# Varying an antibody against a DUF721 domain-containing protein

The target is a DUF721 domain-containing protein: MKEIEDIGSIIDLVVARMDINTKLKTSGIFNHWEEIVGKEIAKRSRPDKLVHKILYISVSTSTWANELSLMSEKLIKNINSFAGEEIVGSLRFKADL

The starting antibody Fv has a heavy chain (HC) and a light chain (LC), each numbered sequentially: VH: QVQLQESGPGLVKPSETLSLTCTVSGFSLSSYAMHWVRQAPGKGLEWLGVIYSSGSTYYNTPFTSRLTISVDTSKNQFSLKLSSVTAADTAVYYCARQLFALFDHWGQGTLVTVSS VL: EIVLTQSPDFQSVTPKEKVTITCRASQSVSKNLHWYQQKPDQSPKLLIKHASILQSGIPSRFSGSGSGTDFTLTINSLEAEDAATYYCQQGRTLPFTFGQGTKLEIK

The two are predicted to dock like this:
Amino acid sequence: MKEIEDIGSIIDLVVARMDINTKLKTSGIFNHWEEIVGKEIAKRSRPDKLVHKILYISVSTSTWANELSLMSEKLIKNINSFAGEEIVGSLRFKADL
Amino acid sequence: QVQLQESGPGLVKPSETLSLTCTVSGFSLSSYAMHWVRQAPGKGLEWLGVIYSSGSTYYNTPFTSRLTISVDTSKNQFSLKLSSVTAADTAVYYCARQLFALFDHWGQGTLVTVSS
Amino acid sequence: EIVLTQSPDFQSVTPKEKVTITCRASQSVSKNLHWYQQKPDQSPKLLIKHASILQSGIPSRFSGSGSGTDFTLTINSLEAEDAATYYCQQGRTLPFTFGQGTKLEIK
Repeated sequence: MKEIEDIGSIIDLVVARMDINTKLKTSGIFNHWEEIVGKEIAKRSRPDKLVHKILYISVSTSTWANELSLMSEKLIKNINSFAGEEIVGSLRFKADL
Repeated sequence: QVQLQESGPGLVKPSETLSLTCTVSGFSLSSYAMHWVRQAPGKGLEWLGVIYSSGSTYYNTPFTSRLTISVDTSKNQFSLKLSSVTAADTAVYYCARQLFALFDHWGQGTLVTVSS
Repeated sequence: EIVLTQSPDFQSVTPKEKVTITCRASQSVSKNLHWYQQKPDQSPKLLIKHASILQSGIPSRFSGSGSGTDFTLTINSLEAEDAATYYCQQGRTLPFTFGQGTKLEIK
């Protein structure tokens, strides 16, 4: 429990060091997730954090993690098109929903 | 306070290159994707392409061989070049700023006429 | 590419009446559908974003609804100043696309 809070604090510090523009676009992606990825993907996933152009995505099952990994190029294109900037370079999936 | 303004020659001869500049103020080009949109007289809006702050571009399919969009962040400008123009390229050309996949600010537009 | 089809192309309307304009997408755009107003000799102006969110400074007589493929712009009590051409735009995928436009005239 203490170690989990320490990791969360480190992640919060990394986010706080992001410039305001990146924070706004990250918030926009998080608040408009279904609009970006569509209804089916949004039911089984949510964005977690963006760190150094790596977007971490929580998904409902390992099967969904594998399927979305195969779509990474299309997903990155749609996310960056929405943001109006190439703020995502790669995706990382975790089956922890 | 956010302003976009198109500039360039209003008359271009057929087969030549149309060249326009959009000058921006009130925001940084490093923070926004920028677009060109045109409208032929009496017609609808036609999306031409986008440039990202990285310099990456995406052009609408009919224009991929003729269109170049570039950016100069130090001058707060981005530009359009359209080669081999014909009368079909006569239009009002707008620059526009992207916000979350929409256009929240537009320039006033500049008419470019292609005529010999 | 996603084709947007507006209806009607043209409408002549009486002030104070309710006006409905539709936009149909060839494939789902979720809520990534935006509406613009363009008056003669002016640039387009953003009215509605993300299908239903009114842009700051736009009168409350304007509203938007829909999701997926079918969208509606409504003007609940038409004013004379609302005579313009209206466009929908999708931002779900590149290339971004516009509807062909709906021209509203008074009388």

All structures and binding effects described here come from a computational model, not from laboratory measurements.

## The CDR3 loops and their neighbours

The first design is HC Q98->N + LC N32->S. HC Q98 hydrogen-bonds to the backbone of target S81, and LC N32 rests against target E35. The pair is predicted to be neutral, so the starting design stays. The shorter HC N98 loses its hydrogen bond while LC S32 gains one to target E35, and the two effects may cancel.

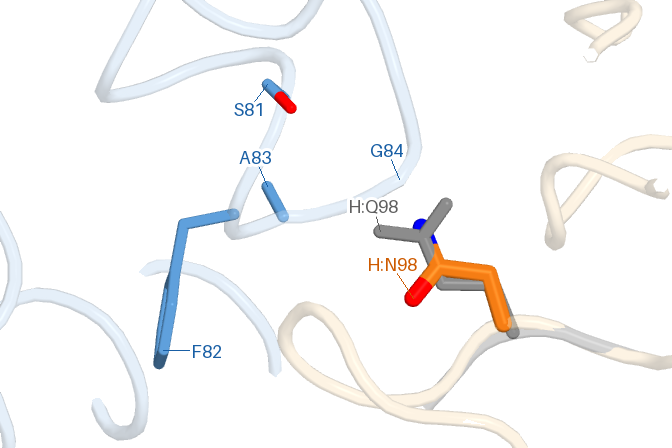
HC Q98->N beside target S81, F82 and G84, with the old side chain gray, the new one orange and target residues blue. Dashes in these pictures mark polar contacts in a single prediction; the discussion ignores those that don't recur across predictions.

LC F96->W enlarges a ring that only grazes target S81. Predicted binding holds level, and the mutation is not kept. Tryptophan engages that serine no better, and LC L94 loses its contact with it.

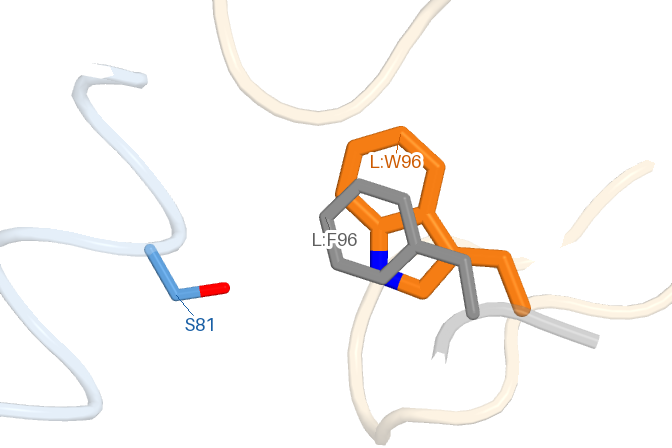
LC F96->W near target S81.

In HC S31->N + HC F100->Y, the original serine bonds through its backbone to target K25, and the phenylalanine lies against target G28 and F82. The modelled interface is about as good as before, and the start is retained. HC N31 adds contact with target N21 and tyrosine keeps the ring's partners, but target F82 loses a backbone hydrogen bond with HC A101 and contact with LC H50, perhaps offsetting any gain.

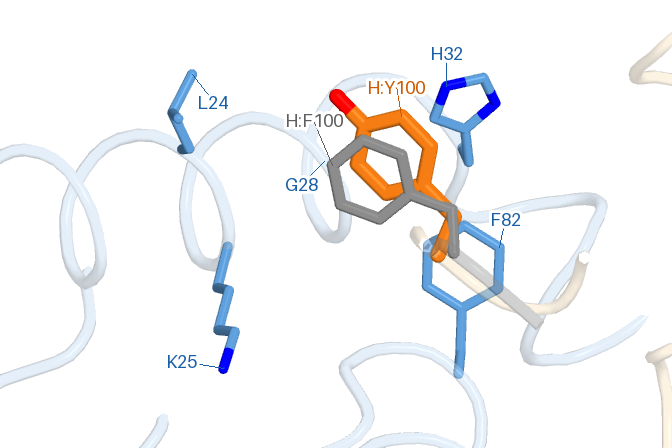
HC F100->Y among target K25, G28, H32 and F82.

## Around target E35, E85 and E86

HC Y52->H + LC F96->M replaces a tyrosine that covers target G84 and the ring near target S81. This is predicted to diminish binding sharply and is dropped. The model cannot place the antibody reliably, so no contacts reveal which mutation is responsible.

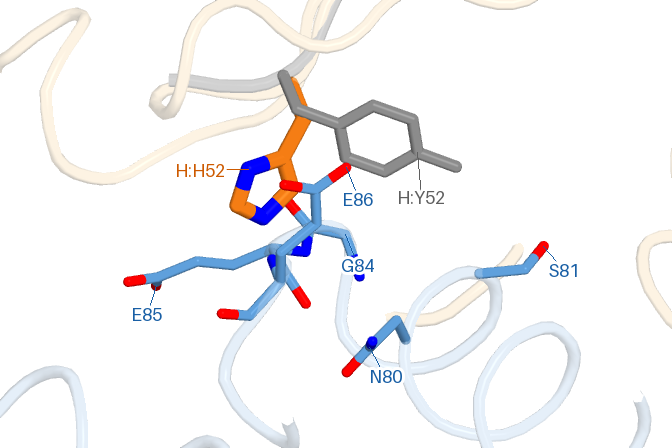
HC Y52->H overlaid on the earlier pose, near target G84, E85 and E86.

LC S30->Y + LC N32->D changes two residues that touch target E35. The combination is predicted to be strongly deleterious and is set aside. No dependable binding arrangement emerges. Aspartate could repel the glutamate, though the tyrosine's bulk may also interfere.

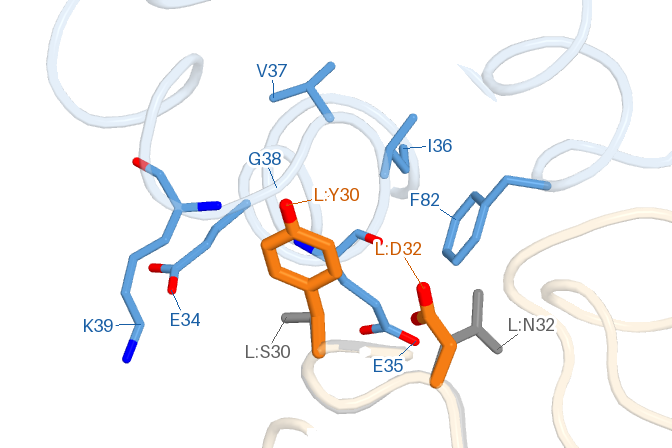
LC S30->Y + LC N32->D overlaid on the earlier pose, near target E34, E35 and I36.

HC S53->D + LC S30->G alters one serine that skims target E85 and another that sits against target E35. Predicted binding falls steeply, leaving the start as the best design so far. The antibody's position is uncertain, but an acid near target E85 and E86 and a more flexible LC loop are both plausible costs.

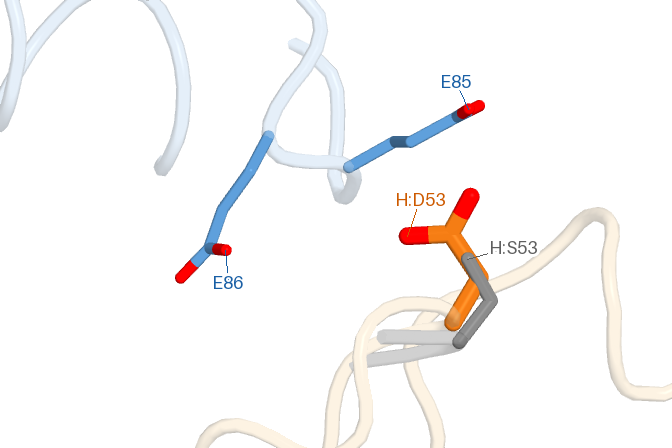
HC S53->D overlaid on the earlier pose, beside target E85 and E86.

HC S54->K + HC S56->R replaces two serines that hydrogen-bond to target E86. The pair is predicted to boost binding and becomes the best design so far.

HC R56 lies against target E86 and forms a salt bridge with it, while HC K54 finds no stable partner. HC Y52 now touches that glutamate too, HC Y58 hydrogen-bonds to it, and LC T93 bonds to target N78, although HC A33 loses its backbone bond with target G84. Positive charge probably suits this acidic loop, but neither mutation can be credited alone.

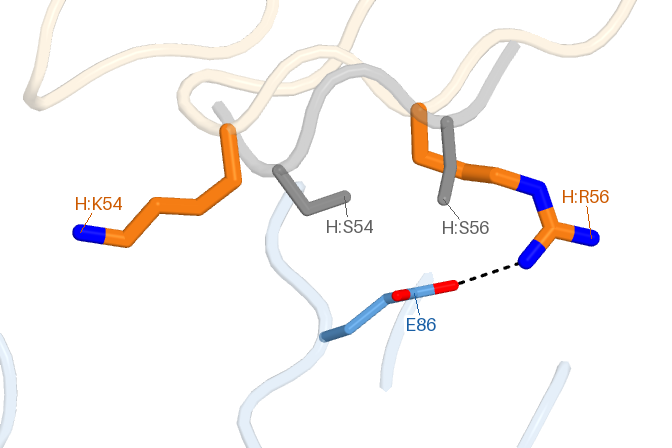
HC S54->K + HC S56->R beside target E86.

On this new background, HC Y58->R + LC F96->W removes a tyrosine bonded to target E86 and enlarges the ring near target S81. The modelled interface deteriorates, and neither mutation is kept. The arginine makes no lasting contact, the tryptophan remains peripheral, and some neighbouring contacts with target E86 and F82 disappear. Since LC F96->W alone is neutral in the starting design, losing the tyrosine is the likelier cause.

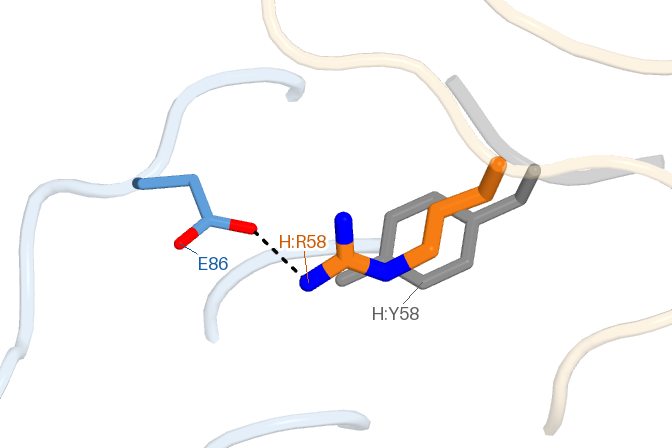
HC Y58->R near target E86.

HC Y52->L exchanges the ring that spans target G84, E85 and E86 for a branched side chain. It is predicted to be deleterious and is discarded. The antibody settles in a different orientation, with leucine against target I20 and K23. This suggests that the flat tyrosine helps position the antibody over the glycine's exposed backbone.

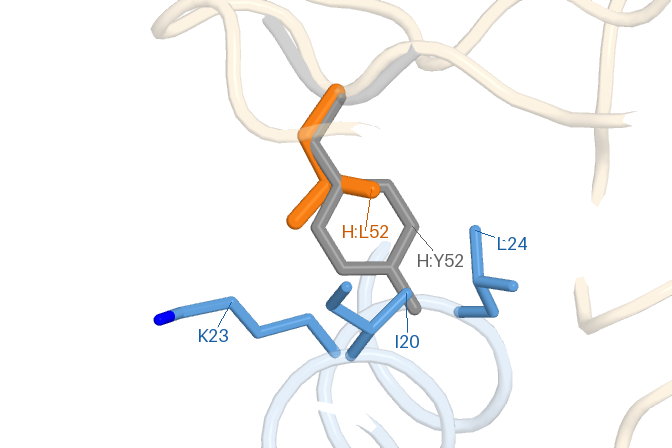
HC Y52->L near target I20, K23 and L24, with the old binder overlaid on the new pose.

## Backbone and side-chain contacts across the site

Next comes HC S31->L + LC R92->K. The serine's backbone bonds to target K25, while the arginine touches target I36 and hydrogen-bonds to the backbones of I36 and V37. A large loss of binding is predicted, and the pair is dropped. Leucine keeps the backbone bond and adds contact with target N21, but lysine only brushes the surface. It may be unable to reproduce arginine's branched set of hydrogen-bond donors, though this design does not separate the two mutations.

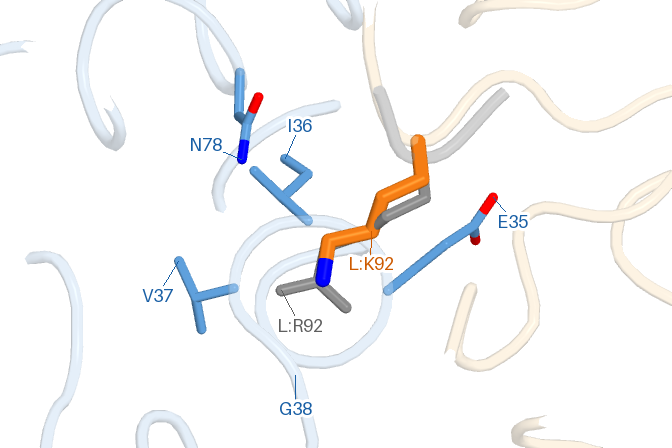
LC R92->K beside target I36, V37 and N78.

HC Y52->K puts a positive charge in place of the ring over target G84, E85 and E86. The modelled interface deteriorates badly, so tyrosine stays. No reliable complex forms in the model. Even beside two glutamates, charge apparently cannot substitute for the ring's shape.

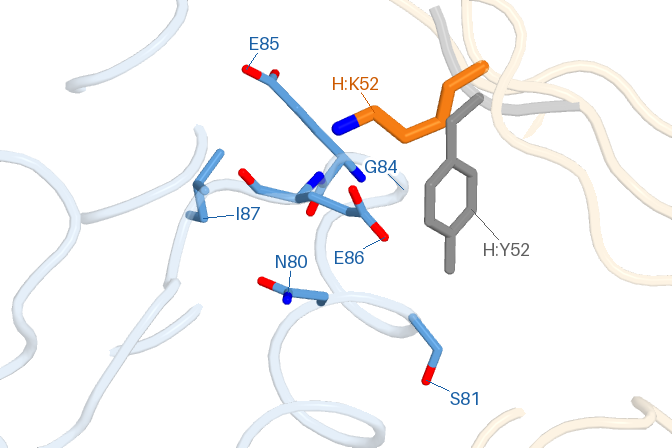
HC Y52->K overlaid on the earlier pose, near target G84, E85 and E86.

HC R56->G + LC S30->I removes the arginine paired with target E86, along with a serine that now bonds to the backbone of target E34 and touches E35. The design is predicted to diminish binding greatly and is not kept. Its geometry is uncertain, but neither new side chain can supply the old polar interaction, which may explain the loss.

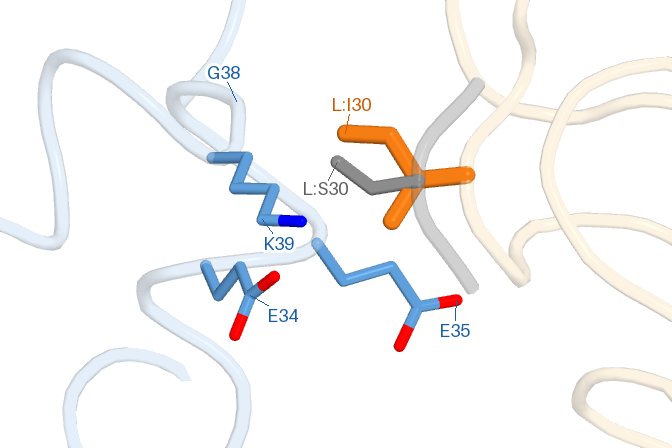
LC S30->I near target E34, E35, G38 and K39.

## Around target H32 and F82

HC F100->Y, this time alone, adds a hydroxyl to the ring against target G28 and F82. The modelled interface improves, making this the best design so far. Tyrosine keeps both partners and also reaches target H32, although the HC A101 backbone bond and LC H50 contact with target F82 are again lost. The H32 contact may supply the gain, since it is absent from the earlier neutral design, which has HC S31->N and the original HC CDR2.

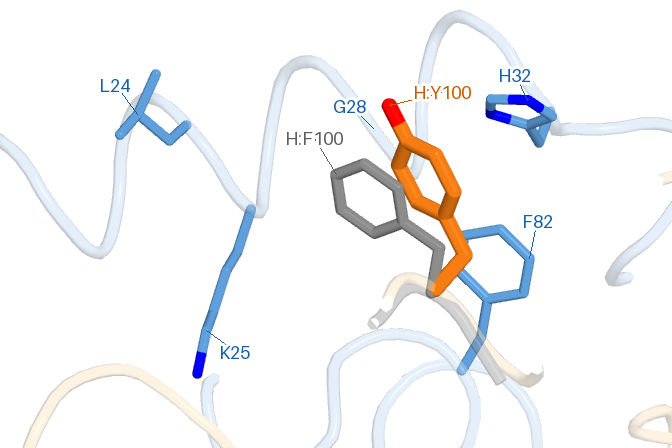
HC F100->Y beside target G28, H32 and F82.

HC A33->L + LC N32->A enlarges a residue touching target G84 and trims one touching target E35. It is predicted to be highly deleterious and is rejected. The model finds no convincing placement. Leucine may crowd the target loop, or alanine may deprive the glutamate of a polar neighbour.

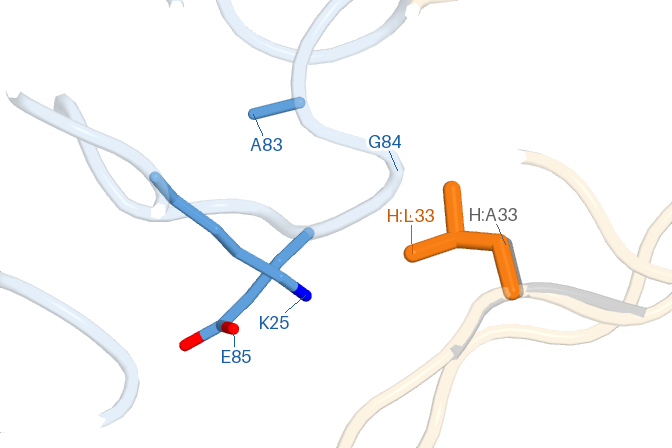
HC A33->L overlaid on the earlier pose, near target K25, A83 and G84.

LC N32->Y changes only the asparagine against target E35. Predicted binding drops heavily, and the mutation is left behind. Without a trustworthy structure the cause is unclear, but the ring is probably too large for this spot.

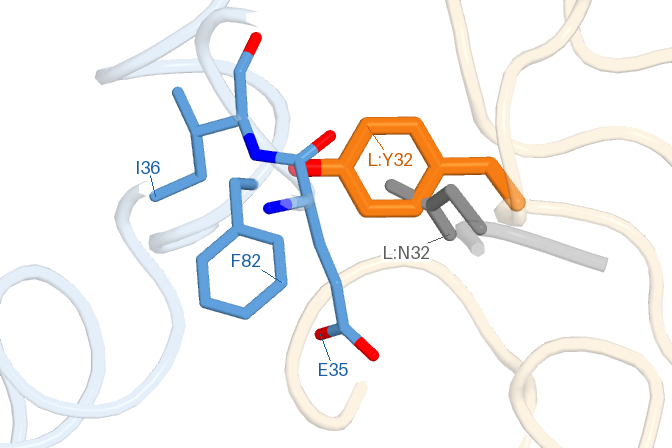
LC N32->Y near target E35, I36 and F82.

## Charged partners at target E86 and K74

HC R56->K swaps the arginine salt-bridged to target E86 for another basic residue. The change is predicted to be neutral, so arginine remains. Lysine rests against the glutamate without a salt bridge, suggesting that a long, positive side chain matters more than that particular bond.

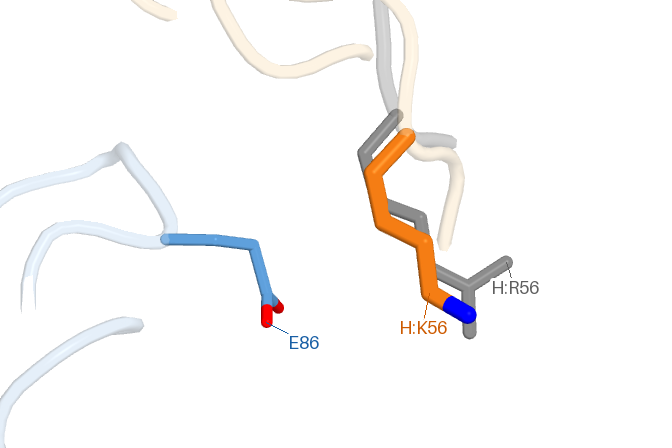
HC R56->K beside target E86.

In LC N32->S + LC T93->D, the original asparagine touches target E35 and the threonine hydrogen-bonds to target N78. The pair is predicted to be beneficial and is carried forward. LC S32 adds a hydrogen bond to target E35. LC D93 keeps the bond to target N78 and forms a salt bridge with target K74, while the backbone of LC R92 also bonds to N78. Better polar matching at either site could contribute, as neither mutation is tested alone.

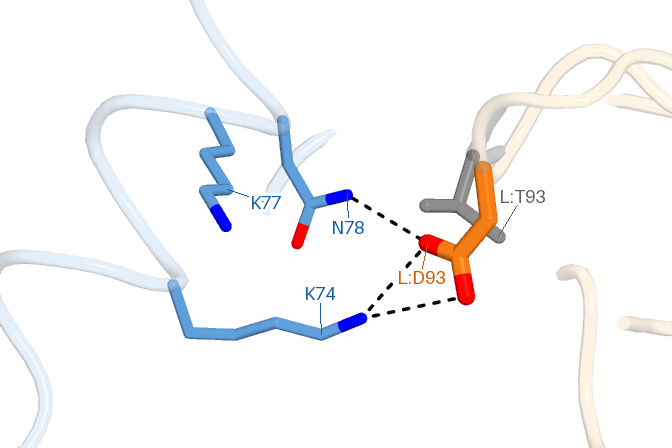
LC T93->D near target K74, K77 and N78.

## What this target wants from a binder

The best design overall carries HC S54->K + HC S56->R + HC F100->Y + LC N32->S + LC T93->D. It has a confidently modelled interface and is predicted to bind far better than the start.

Its sequence is: VH: QVQLQESGPGLVKPSETLSLTCTVSGFSLSSYAMHWVRQAPGKGLEWLGVIYSKGRTYYNTPFTSRLTISVDTSKNQFSLKLSSVTAADTAVYYCARQLYALFDHWGQGTLVTVSS VL: EIVLTQSPDFQSVTPKEKVTITCRASQSVSKSLHWYQQKPDQSPKLLIKHASILQSGIPSRFSGSGSGTDFTLTINSLEAEDAATYYCQQGRDLPFTFGQGTKLEIK

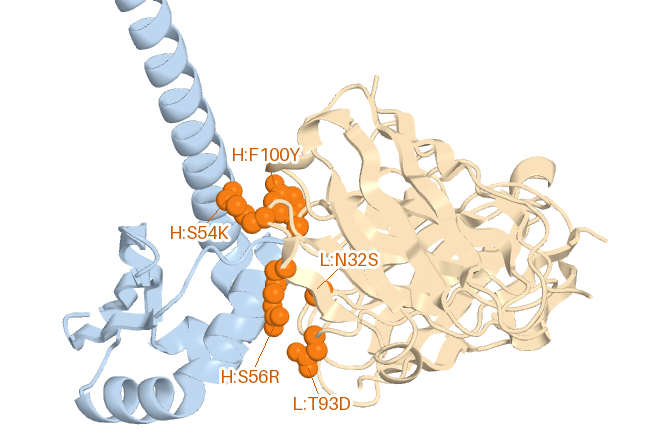
The final complex, with the target pale blue, the binder pale orange and side chains that differ from the start as orange spheres.

At the target's G84 to E86 loop, the predictions favor tyrosines at HC 52 and HC 58, for packing and hydrogen bonding, with arginine or lysine at HC 56. HC K54 accompanies them without a steady contact. Against target H32 and F82, they favor tyrosine at HC 100.

On the light chain, the preferred design surrounds target E35 with small, polar serines at LC 30 and LC 32, alongside LC H50. It keeps LC R92 and HC Q98 as hydrogen-bond partners for the target backbone, and places an acid at LC 93 facing target K74 and N78.

The predictions argue against replacing HC Y52 or putting a large ring at LC 32. More tentatively, because the evidence comes from paired mutations, they disfavor acids at LC 32 or HC 53, bulk at HC 33, and the loss of LC S30 or LC R92. Complementary charge appears to help where it leaves the aromatic packing and key hydrogen bonds in place.